Reshaping a nanobody against a WXG100 protein

The target was a WXG100 family type VII secretion protein from Amycolatopsis, or possibly one domain of it. Its binding site was mostly helical, with a short loop, and mixed hydrophobic side chains with charged ones. The binder was a nanobody of 118 residues.

Target sequence: MDASPDGGTEAAATTFAARAQEATRNLYRQASGLDGGGGLGSAAEVSEVLASLRLLTENVGRSLPELGAWLERRMCAGDLPQREFDAITRSVFDAASALARAQNLTMQLSQELGAAEVASRELMA

Starting nanobody: QVQLVESGGGLVQAGGSLRLSCAASGSPIQNIWVGWYRQAPGKQRDFLAVILLYGSTRYADSVKGRFTISRDNAKNTAYLQMNSLKVEDTAVYYCAARNANRRGGEYWGQGTQVTVSS

Co-folded model of the target and the binder:
């Protein structure tokens, strides 16, 4: 049966997240040689991969607060009875706070990838 | 630890206005959820308003349009502006918070009395 792939805006966001997951899984396979060869042939290539991964983590970090803000807006925009509102506040709080902590972690990851990139450049010179 | 101190309660005439403050310490106000509640004698504690981590707000129907929650990051303080007060708004008002960096914790202030006279 035809499961429509055209989910509009919702499908577009999940499609991009799935592509990012697939691309990073393929990077691991390439770097580890699982597909029959070494895809990392030089210090320059390693430095370029690190630069791209740094930018990827910064983009992940930018996306996380948007997801948290969306959840909070949905919670506050609903016409829920106060009793039901109270029941979901813990779940929304837990998700939003986890996303805020995750954003802090992506900032730290970006910093460490930057340090690795800088250090790897010494092997090019 | 988040610590909360309410202030600004008192006696006010019906139709008047009052601004409650909730001064926070132990965490920046933009990293916590702040809610306002009230409890009249012999009644259960009622939810009034909340301001969430990313700035969304929600109000109980009984105060919507009359009460406004806000926060001032520079003063590390949340506010409840109460306009068009009614005798039935008479209660002890509490602020409560959850710290985004401290999962599961709830912190309550001591309460401040608001009395609305006719």
């Amino acid at each position: 049966m035809d499961a429509s792939p055209d989910g509009g805006t919702e499908a577009a966001a999940t499609t991009f997240a799935a592509r990012a997951q697939e691309a990073t899984r393929n990077l691991y396979r390439q770097a580890s040689g699982l597909d029959g060869g070494g895809g990392l042939g030089s210090a320059a290539e390693v430095s370029e991969v690190l630069a791209s991964l740094r930018l990827l983590t910064e983009n992940v970090g930018r996306s996380l607060p948007e997801l948290g803000a969306w959840l909070e807006r949905r919670m506050c925009a609903g016409d829920l009875p106060q009793r039901e509102f109270d029941a979901i506040t813990r779940s929304v709080f837990d998700a939003a706070s986890a996303l805020a902590r995750a954003q802090n972690l992506t900032m730290q990851l970006s910093q460490e990838l930057g340090a690795a990139e800088v250090a790897s450049r010494e092997l090019m010179a | 630890q988040v610590q909360l101190v309410e202030s600004g309660g008192g006696l006010v005439q019906a139709g008047g206005s009052l601004r409650l403050s909730c001064a926070a310490s132990g965490s920046p106000i933009q990293n916590i959820w702040v809610g306002w509640y009230r409890q009249a004698p012999g009644k259960q504690r009622d939810f009034l308003a909340v301001i969430l981590l990313y700035g969304s707000t929600r109000y109980a129907d009984s105060v919507k349009g009359r009460f406004t929650i806000s926060r001032d990051n520079a003063k590390n303080t949340a506010y409840l502006q109460m306009n068009s007060l009614k005798v039935e708004d008479t209660a002890v008002y509490y602020c409560a918070a959850r710290n985004a960096n401290r999962r599961g914790g709830e912190y309550w202030g001591q309460g401040t009395q608001v009395t609305v006279s006719s």

Every structure here was computed, and every statement about binding came from a prediction of the interface, not an experiment. Residues are numbered sequentially along each chain, without an antibody numbering scheme.

The site ran from the target's Pro65 to Asn104, with the loop around Gly78 to Gln82. Of the nanobody's three binding loops, CDR2 initially lay near the target's Glu72 and Cys76, while CDR1 and CDR3 met its Phe93. All swaps were made in the nanobody, each trial building on the best design so far.

Trial 1. The first variant had arginine in place of Trp33, tyrosine in place of Arg58 and asparagine in place of Arg102. Trp33 had rested on the target's Phe93, Arg58 had touched Cys76 and Phe85 and hydrogen-bonded to the backbone around the target's loop, and Arg102 had no lasting contact. Computed binding went up, and all three swaps were kept. Arg33 still met Phe93 but added a salt bridge to the target's Asp86 and a hydrogen bond to Thr89. Tyr58 retained Cys76 and Phe85 and bonded to the Glu72 backbone. The new polar links plausibly helped, though no swap was tested alone.

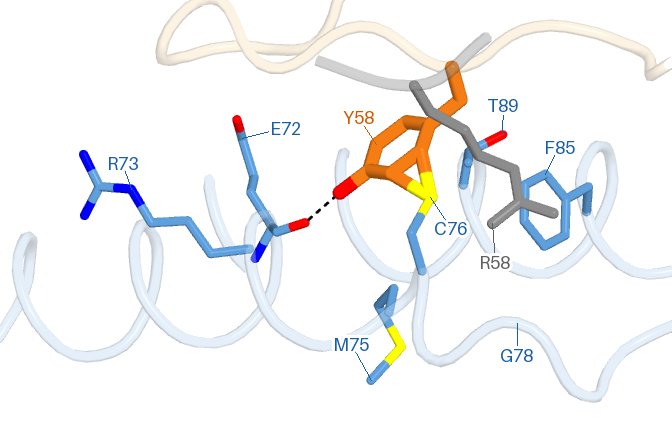
Tyrosine in place of Arg58 near the target's Glu72, Cys76 and Phe85, with the old side chain gray, the new one orange and target residues blue. Dashes in these pictures mark polar contacts in a single prediction; the discussion ignores those that don't recur across predictions.

Trial 2. Next came tyrosine in place of Leu52, methionine in place of Tyr58 and asparagine in place of Arg98. Leu52 had lain against the target's Glu72 and Thr89, Tyr58 against Cys76 and Phe85, and Arg98 had paired with Asp94. The variant ranked far worse and was dropped. It could not be placed reliably on the target, so any explanation is tentative, but it had given up both an aromatic ring at 58 and a charge partner for Asp94.

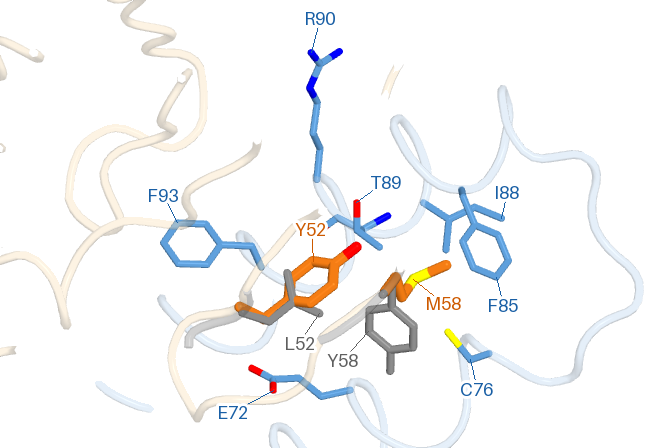
Tyrosine in place of Leu52 and methionine in place of Tyr58, overlaid on the earlier pose near the target's Glu72, Cys76 and Thr89.

Trial 3. This trial put proline in place of both Ile32 and Tyr54, and phenylalanine in place of Tyr59. Tyr54 had covered the target's Pro65, Gly68 and Ala69 and made a backbone hydrogen bond to Glu72; Ile32 only grazed Phe93, and Tyr59 had no stable partner. The swaps were predicted to be severely damaging and were discarded. No dependable pose emerged. Proline lacks a backbone NH and restricts loop shape, so either proline could have disturbed the fit.

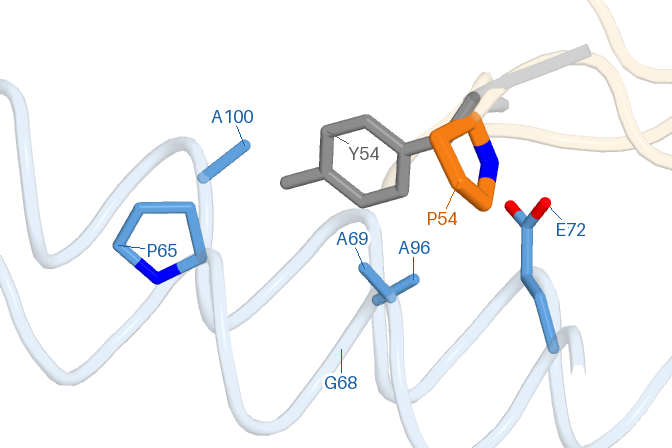
Proline in place of Tyr54, overlaid on the earlier pose beside the target's Pro65, Gly68, Ala69 and Glu72.

Trial 4. The swaps were phenylalanine in place of Leu53, asparagine in place of Tyr54 and aspartate in place of Asn102. Leu53 had touched the target's Phe93 and Ala96, Tyr54 the patch from Pro65 to Glu72, and Asn102 nothing consistently. The modelled interaction got much weaker, so none was kept. Phe53 preserved the leucine's contacts, but Asn54 touched only Glu72. A small polar side chain probably could not replace a ring lying across the target's glycine and alanine.

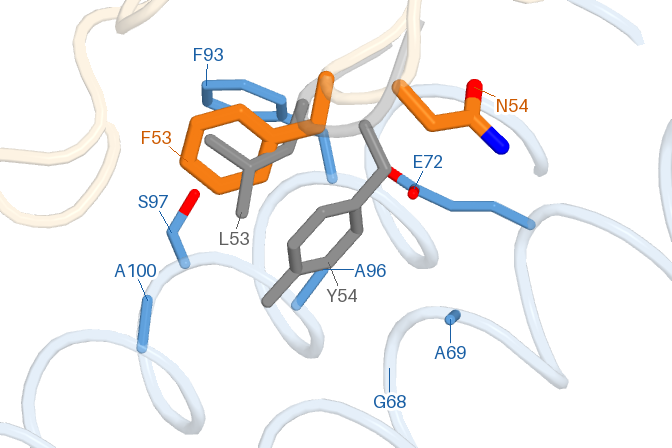
Phenylalanine in place of Leu53 and asparagine in place of Tyr54, with the target's Ala69, Glu72, Phe93 and Ala96.

Trial 5. Here the nanobody carried phenylalanine in place of Leu52, which had touched the target's Glu72 and Thr89, and leucine in place of Tyr58, which had touched Cys76 and Phe85. Computed binding fell sharply, and the pair was set aside. Phe52 reached further, to the target's Met75, Val92 and Phe93, but Leu58 held only Cys76, and the nanobody's Arg33 lost its salt bridge. Those losses may have outweighed the extra packing.

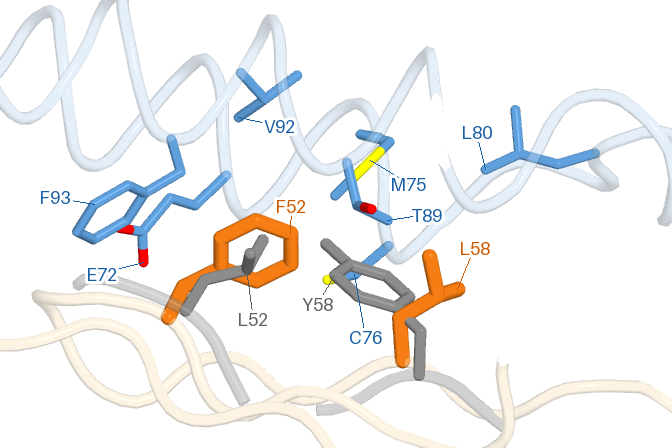
Phenylalanine in place of Leu52 and leucine in place of Tyr58, near the target's Met75, Cys76 and Thr89.

Trial 6. This variant had alanine in place of Leu53, leucine in place of Tyr54 and glutamate in place of the nanobody's Ala100. Leu53 and Ala100 had both met the target's Phe93, while Tyr54 had covered Pro65, Gly68 and Ala69. It was predicted to bind far more weakly and went no further. Its position on the target was uncertain. Shrinking neighbouring hydrophobic side chains while putting a charge beside Phe93 may have cost too much nonpolar contact.

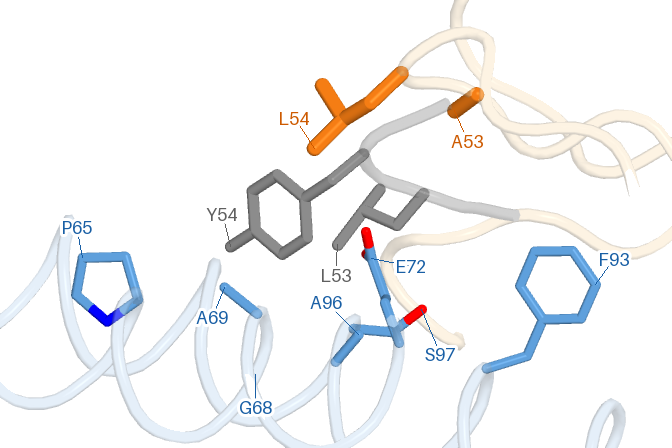
Alanine in place of Leu53 and leucine in place of Tyr54, with the target's Pro65, Ala69, Phe93 and Ala96.

Trial 7. Asparagine went in place of Arg33, the partner of the target's Asp86 and Thr89, and glutamine in place of Leu52, which had touched Glu72 and Thr89. The result ranked far worse and was not retained. Asn33 touched only Phe93, Gln52 traded Thr89 for Cys76, and the nanobody's Tyr37 also let go of Asp86. Losing the links to Asp86 and making position 52 polar were both plausible causes.

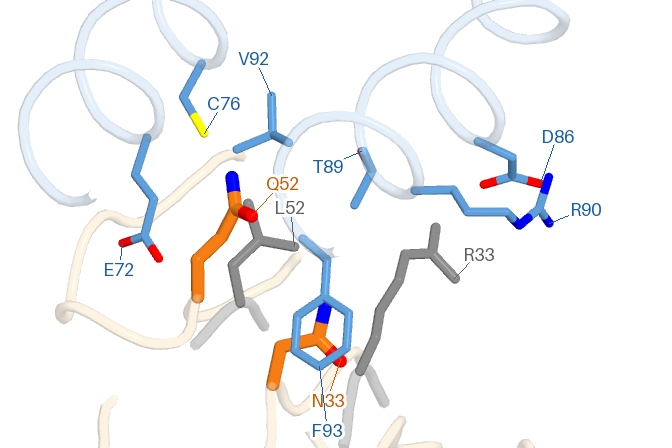
Asparagine in place of Arg33 and glutamine in place of Leu52, near the target's Glu72, Asp86, Thr89 and Phe93.

Trial 8. The script tried alanine in place of Gly55, tryptophan in place of Tyr58 and leucine in place of Glu106. Gly55 had brushed the target's Glu72, Tyr58 had bonded to that residue's backbone, and Glu106 had formed a salt bridge with Arg90. Computed binding went down, leaving the best design so far unchanged. Trp58 added packing on the target's Leu80 and Thr89 but lost the hydrogen bond, and Leu106 could not pair with Arg90. Greater bulk apparently did not repay the missing polar contacts.

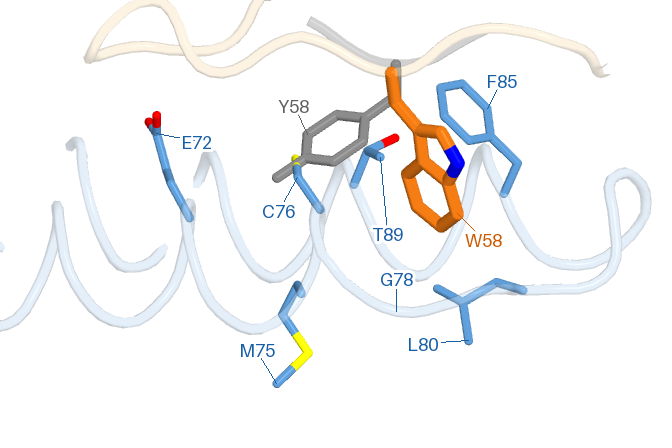
Tryptophan in place of Tyr58, with the target's Cys76, Leu80, Phe85 and Thr89.

Trial 9. The swaps were valine in place of Leu53, which had touched the target's Phe93 and Ala96, and glutamate in place of Arg98, which had paired with Asp94 while lying near the like-charged Arg90. The modelled interaction got weaker, and both were dropped. Val53 kept the same partners, and Glu98 formed a salt bridge with Arg90 instead of Asp94. The nanobody's Ser56 lost a hydrogen bond to Glu72, but the contacts offered no clear explanation.

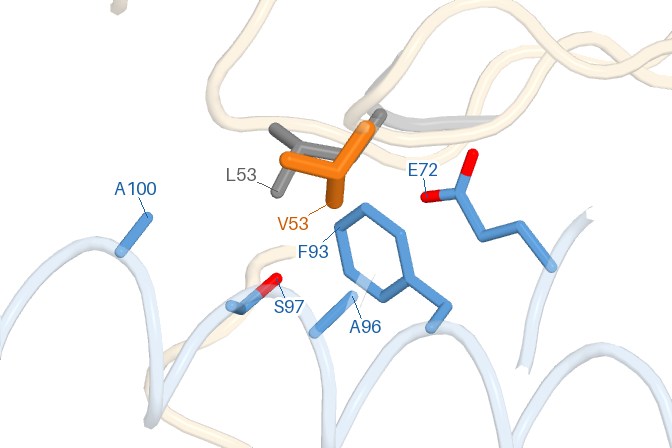
Valine in place of Leu53, beside the target's Glu72, Phe93 and Ala96.

Trial 10. This trial placed phenylalanine in place of Tyr54, on the patch from the target's Pro65 to Glu72, and aspartate in place of Asn101, which had no regular contact. Predicted binding dropped steeply, and the variant was discarded. Yet Phe54 kept the old contacts and added the target's Ala96, Leu99 and Ala100, while Asp101 merely grazed Arg101. Although the nanobody's Arg33 lost its bond to Thr89, the contacts did not account for so large a fall.

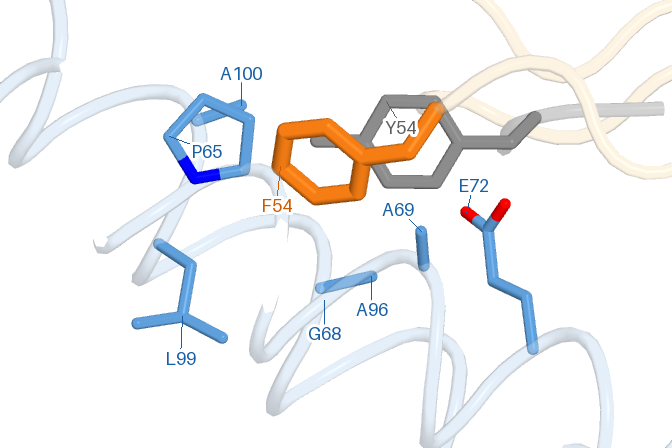
Phenylalanine in place of Tyr54, among the target's Pro65, Ala69, Ala96 and Leu99.

Trial 11. Within CDR3, methionine went in place of Ala100, which had touched the target's Phe93, and lysine in place of Gly105, which had no lasting partner. The pair was predicted to be advantageous and joined the best design so far. Met100 lay against the target's Ser97 and Ala100, and its backbone bonded to Arg101. Lys105 found no steady contact, which made methionine's longer reach the likelier explanation, though it was not isolated.

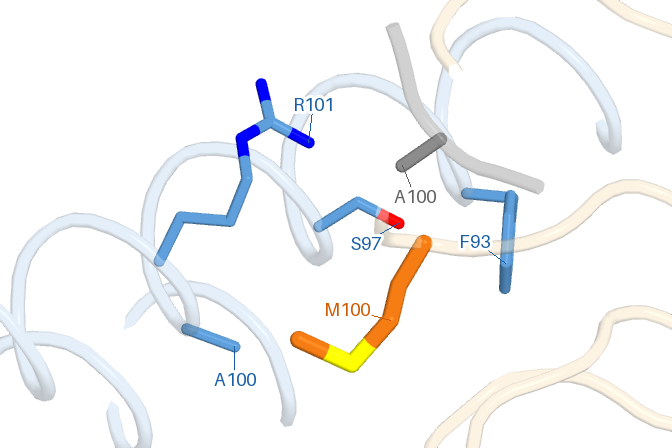
Methionine in place of Ala100 near the target's Phe93, Ser97, Ala100 and Arg101, with the old binder overlaid on the new pose.

Trial 12. The next variant had alanine in place of Ser56, tyrosine in place of Asn101 and threonine in place of Arg103. Ser56 had hydrogen-bonded to the target's Glu72, while Asn101 and Arg103 had sat near its Arg101. The swaps were predicted to be tolerated, with little change, and were not adopted. Tyr101 bonded to the target's Asn104 and Thr103 to Asp94, but Ala56 lost the bonds to Glu72 and Arg33 its bridge to Asp86. Gains and losses may have cancelled.

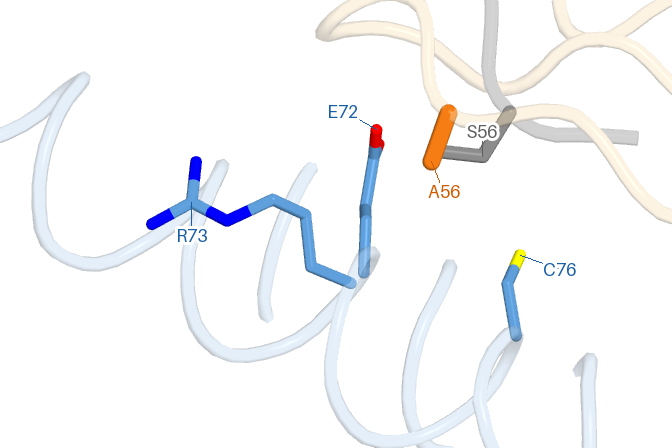
Alanine in place of Ser56, near the target's Glu72, Arg73 and Cys76.

Trial 13. Phenylalanine went in place of both Leu52 and Tyr54, with aspartate in place of Gly104. Leu52 had touched the target's Glu72 and Thr89, Tyr54 had touched Gly68, Ala69 and Glu72, and Gly104 nothing steadily. This design was predicted to bind more tightly and was carried forward. The pose shifted: Phe52 added the target's Met75, Cys76, Leu80 and Phe85, Phe54 spread from Pro65 to Leu99, and Asp104 formed a salt bridge with Arg90. The nanobody's framework also gained backbone bonds to Gln82. Each phenylalanine had appeared in a much weaker variant, in trials 5 and 10, so any benefit probably depended on the accompanying residues.

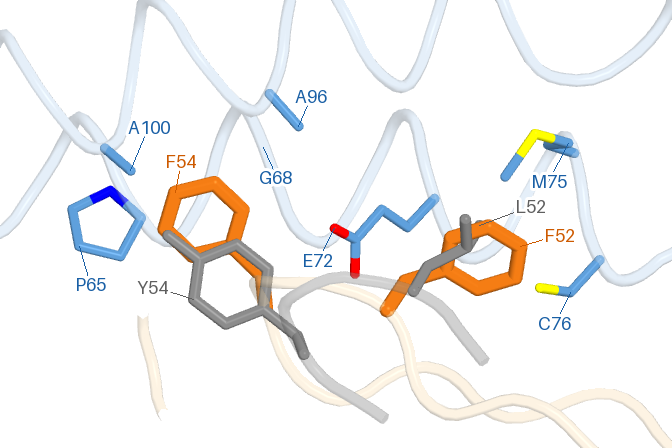
Phenylalanine in place of both Leu52 and Tyr54, with the target's Pro65, Glu72, Met75, Cys76 and Ala96.

Trial 14. Three adjacent swaps put proline in place of Phe54, aspartate in place of Gly55 and glycine in place of Ser56. All three old residues had made backbone hydrogen bonds to the target's Glu72, and Phe54 had packed broadly around it. The variant ranked far worse and was abandoned. It had no trustworthy pose. Proline removed a ring and a backbone donor, and aspartate brought negative charge toward Glu72, either of which could have unseated the loop.

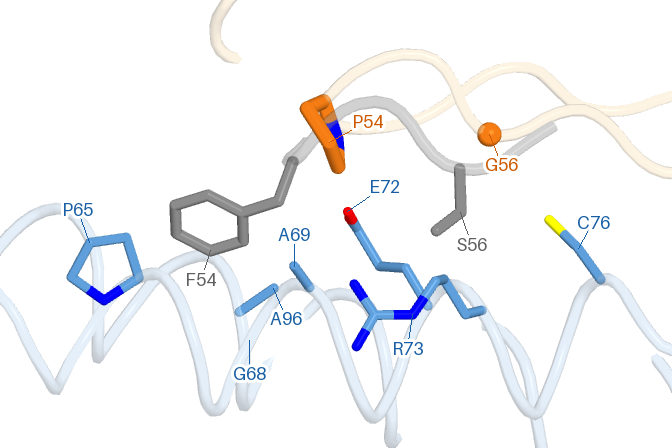
Proline in place of Phe54 and glycine in place of Ser56, with the target's Pro65, Ala69, Glu72 and Arg73.

Trial 15. This variant had valine in place of Ile29, which had no steady contact, and tyrosine in place of Asn101, which had skimmed the target's Arg101. Computed binding stayed about level, and neither swap was kept. Val29 remained uninvolved, while Tyr101 rested on the target's Arg101 and bonded to Asn104. As in trial 12, these contacts at the edge of the site brought no evident gain.

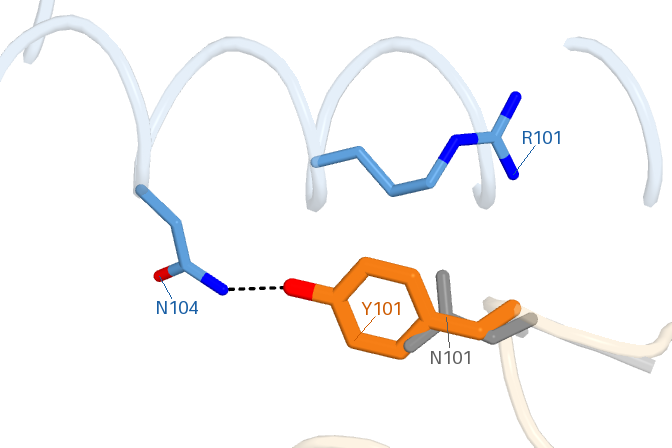
Tyrosine in place of Asn101, beside the target's Arg101 and Asn104.

The overall best was the design from trial 13, which also carried the swaps of trials 1 and 11. It ranked far better than the start, with a confidently predicted interface.

Final nanobody: QVQLVESGGGLVQAGGSLRLSCAASGSPIQNIRVGWYRQAPGKQRDFLAVIFLFGSTYYADSVKGRFTISRDNAKNTAYLQMNSLKVEDTAVYYCAARNMNNRDKEYWGQGTQVTVSS

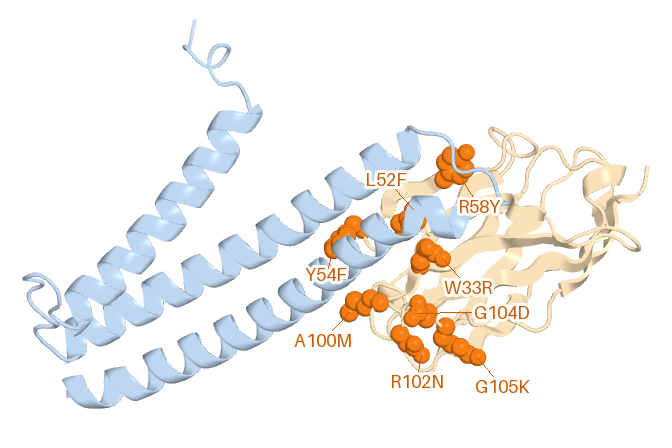
The final complex, with the target pale blue, the nanobody pale orange and side chains that differ from the start as orange spheres.

The predictions favored a hydrophobic CDR2 whose backbone, from 53 to 56, hydrogen-bonded to the target's Glu72. In the best combination, Phe52 packed against the target's Met75, Leu80 and Phe85, Leu53 against Phe93 and Ala96, Phe54 across Pro65, Ala69 and Leu99, and Tyr58 against Cys76 and Leu80. In CDR3, the long, nonpolar Met100 reached the target's Ser97 and Ala100. Around this core the predictions favored complementary charges: the nanobody's Arg33 and Arg98 for Asp86, Arg103 for Asp94, and Asp104 for Arg90. They argued against proline or other nonaromatic residues at 54, polar residues at 52, smaller ones at 53 and replacing Tyr58, although each was tested only alongside other swaps. Extra contacts alone did not ensure better computed binding.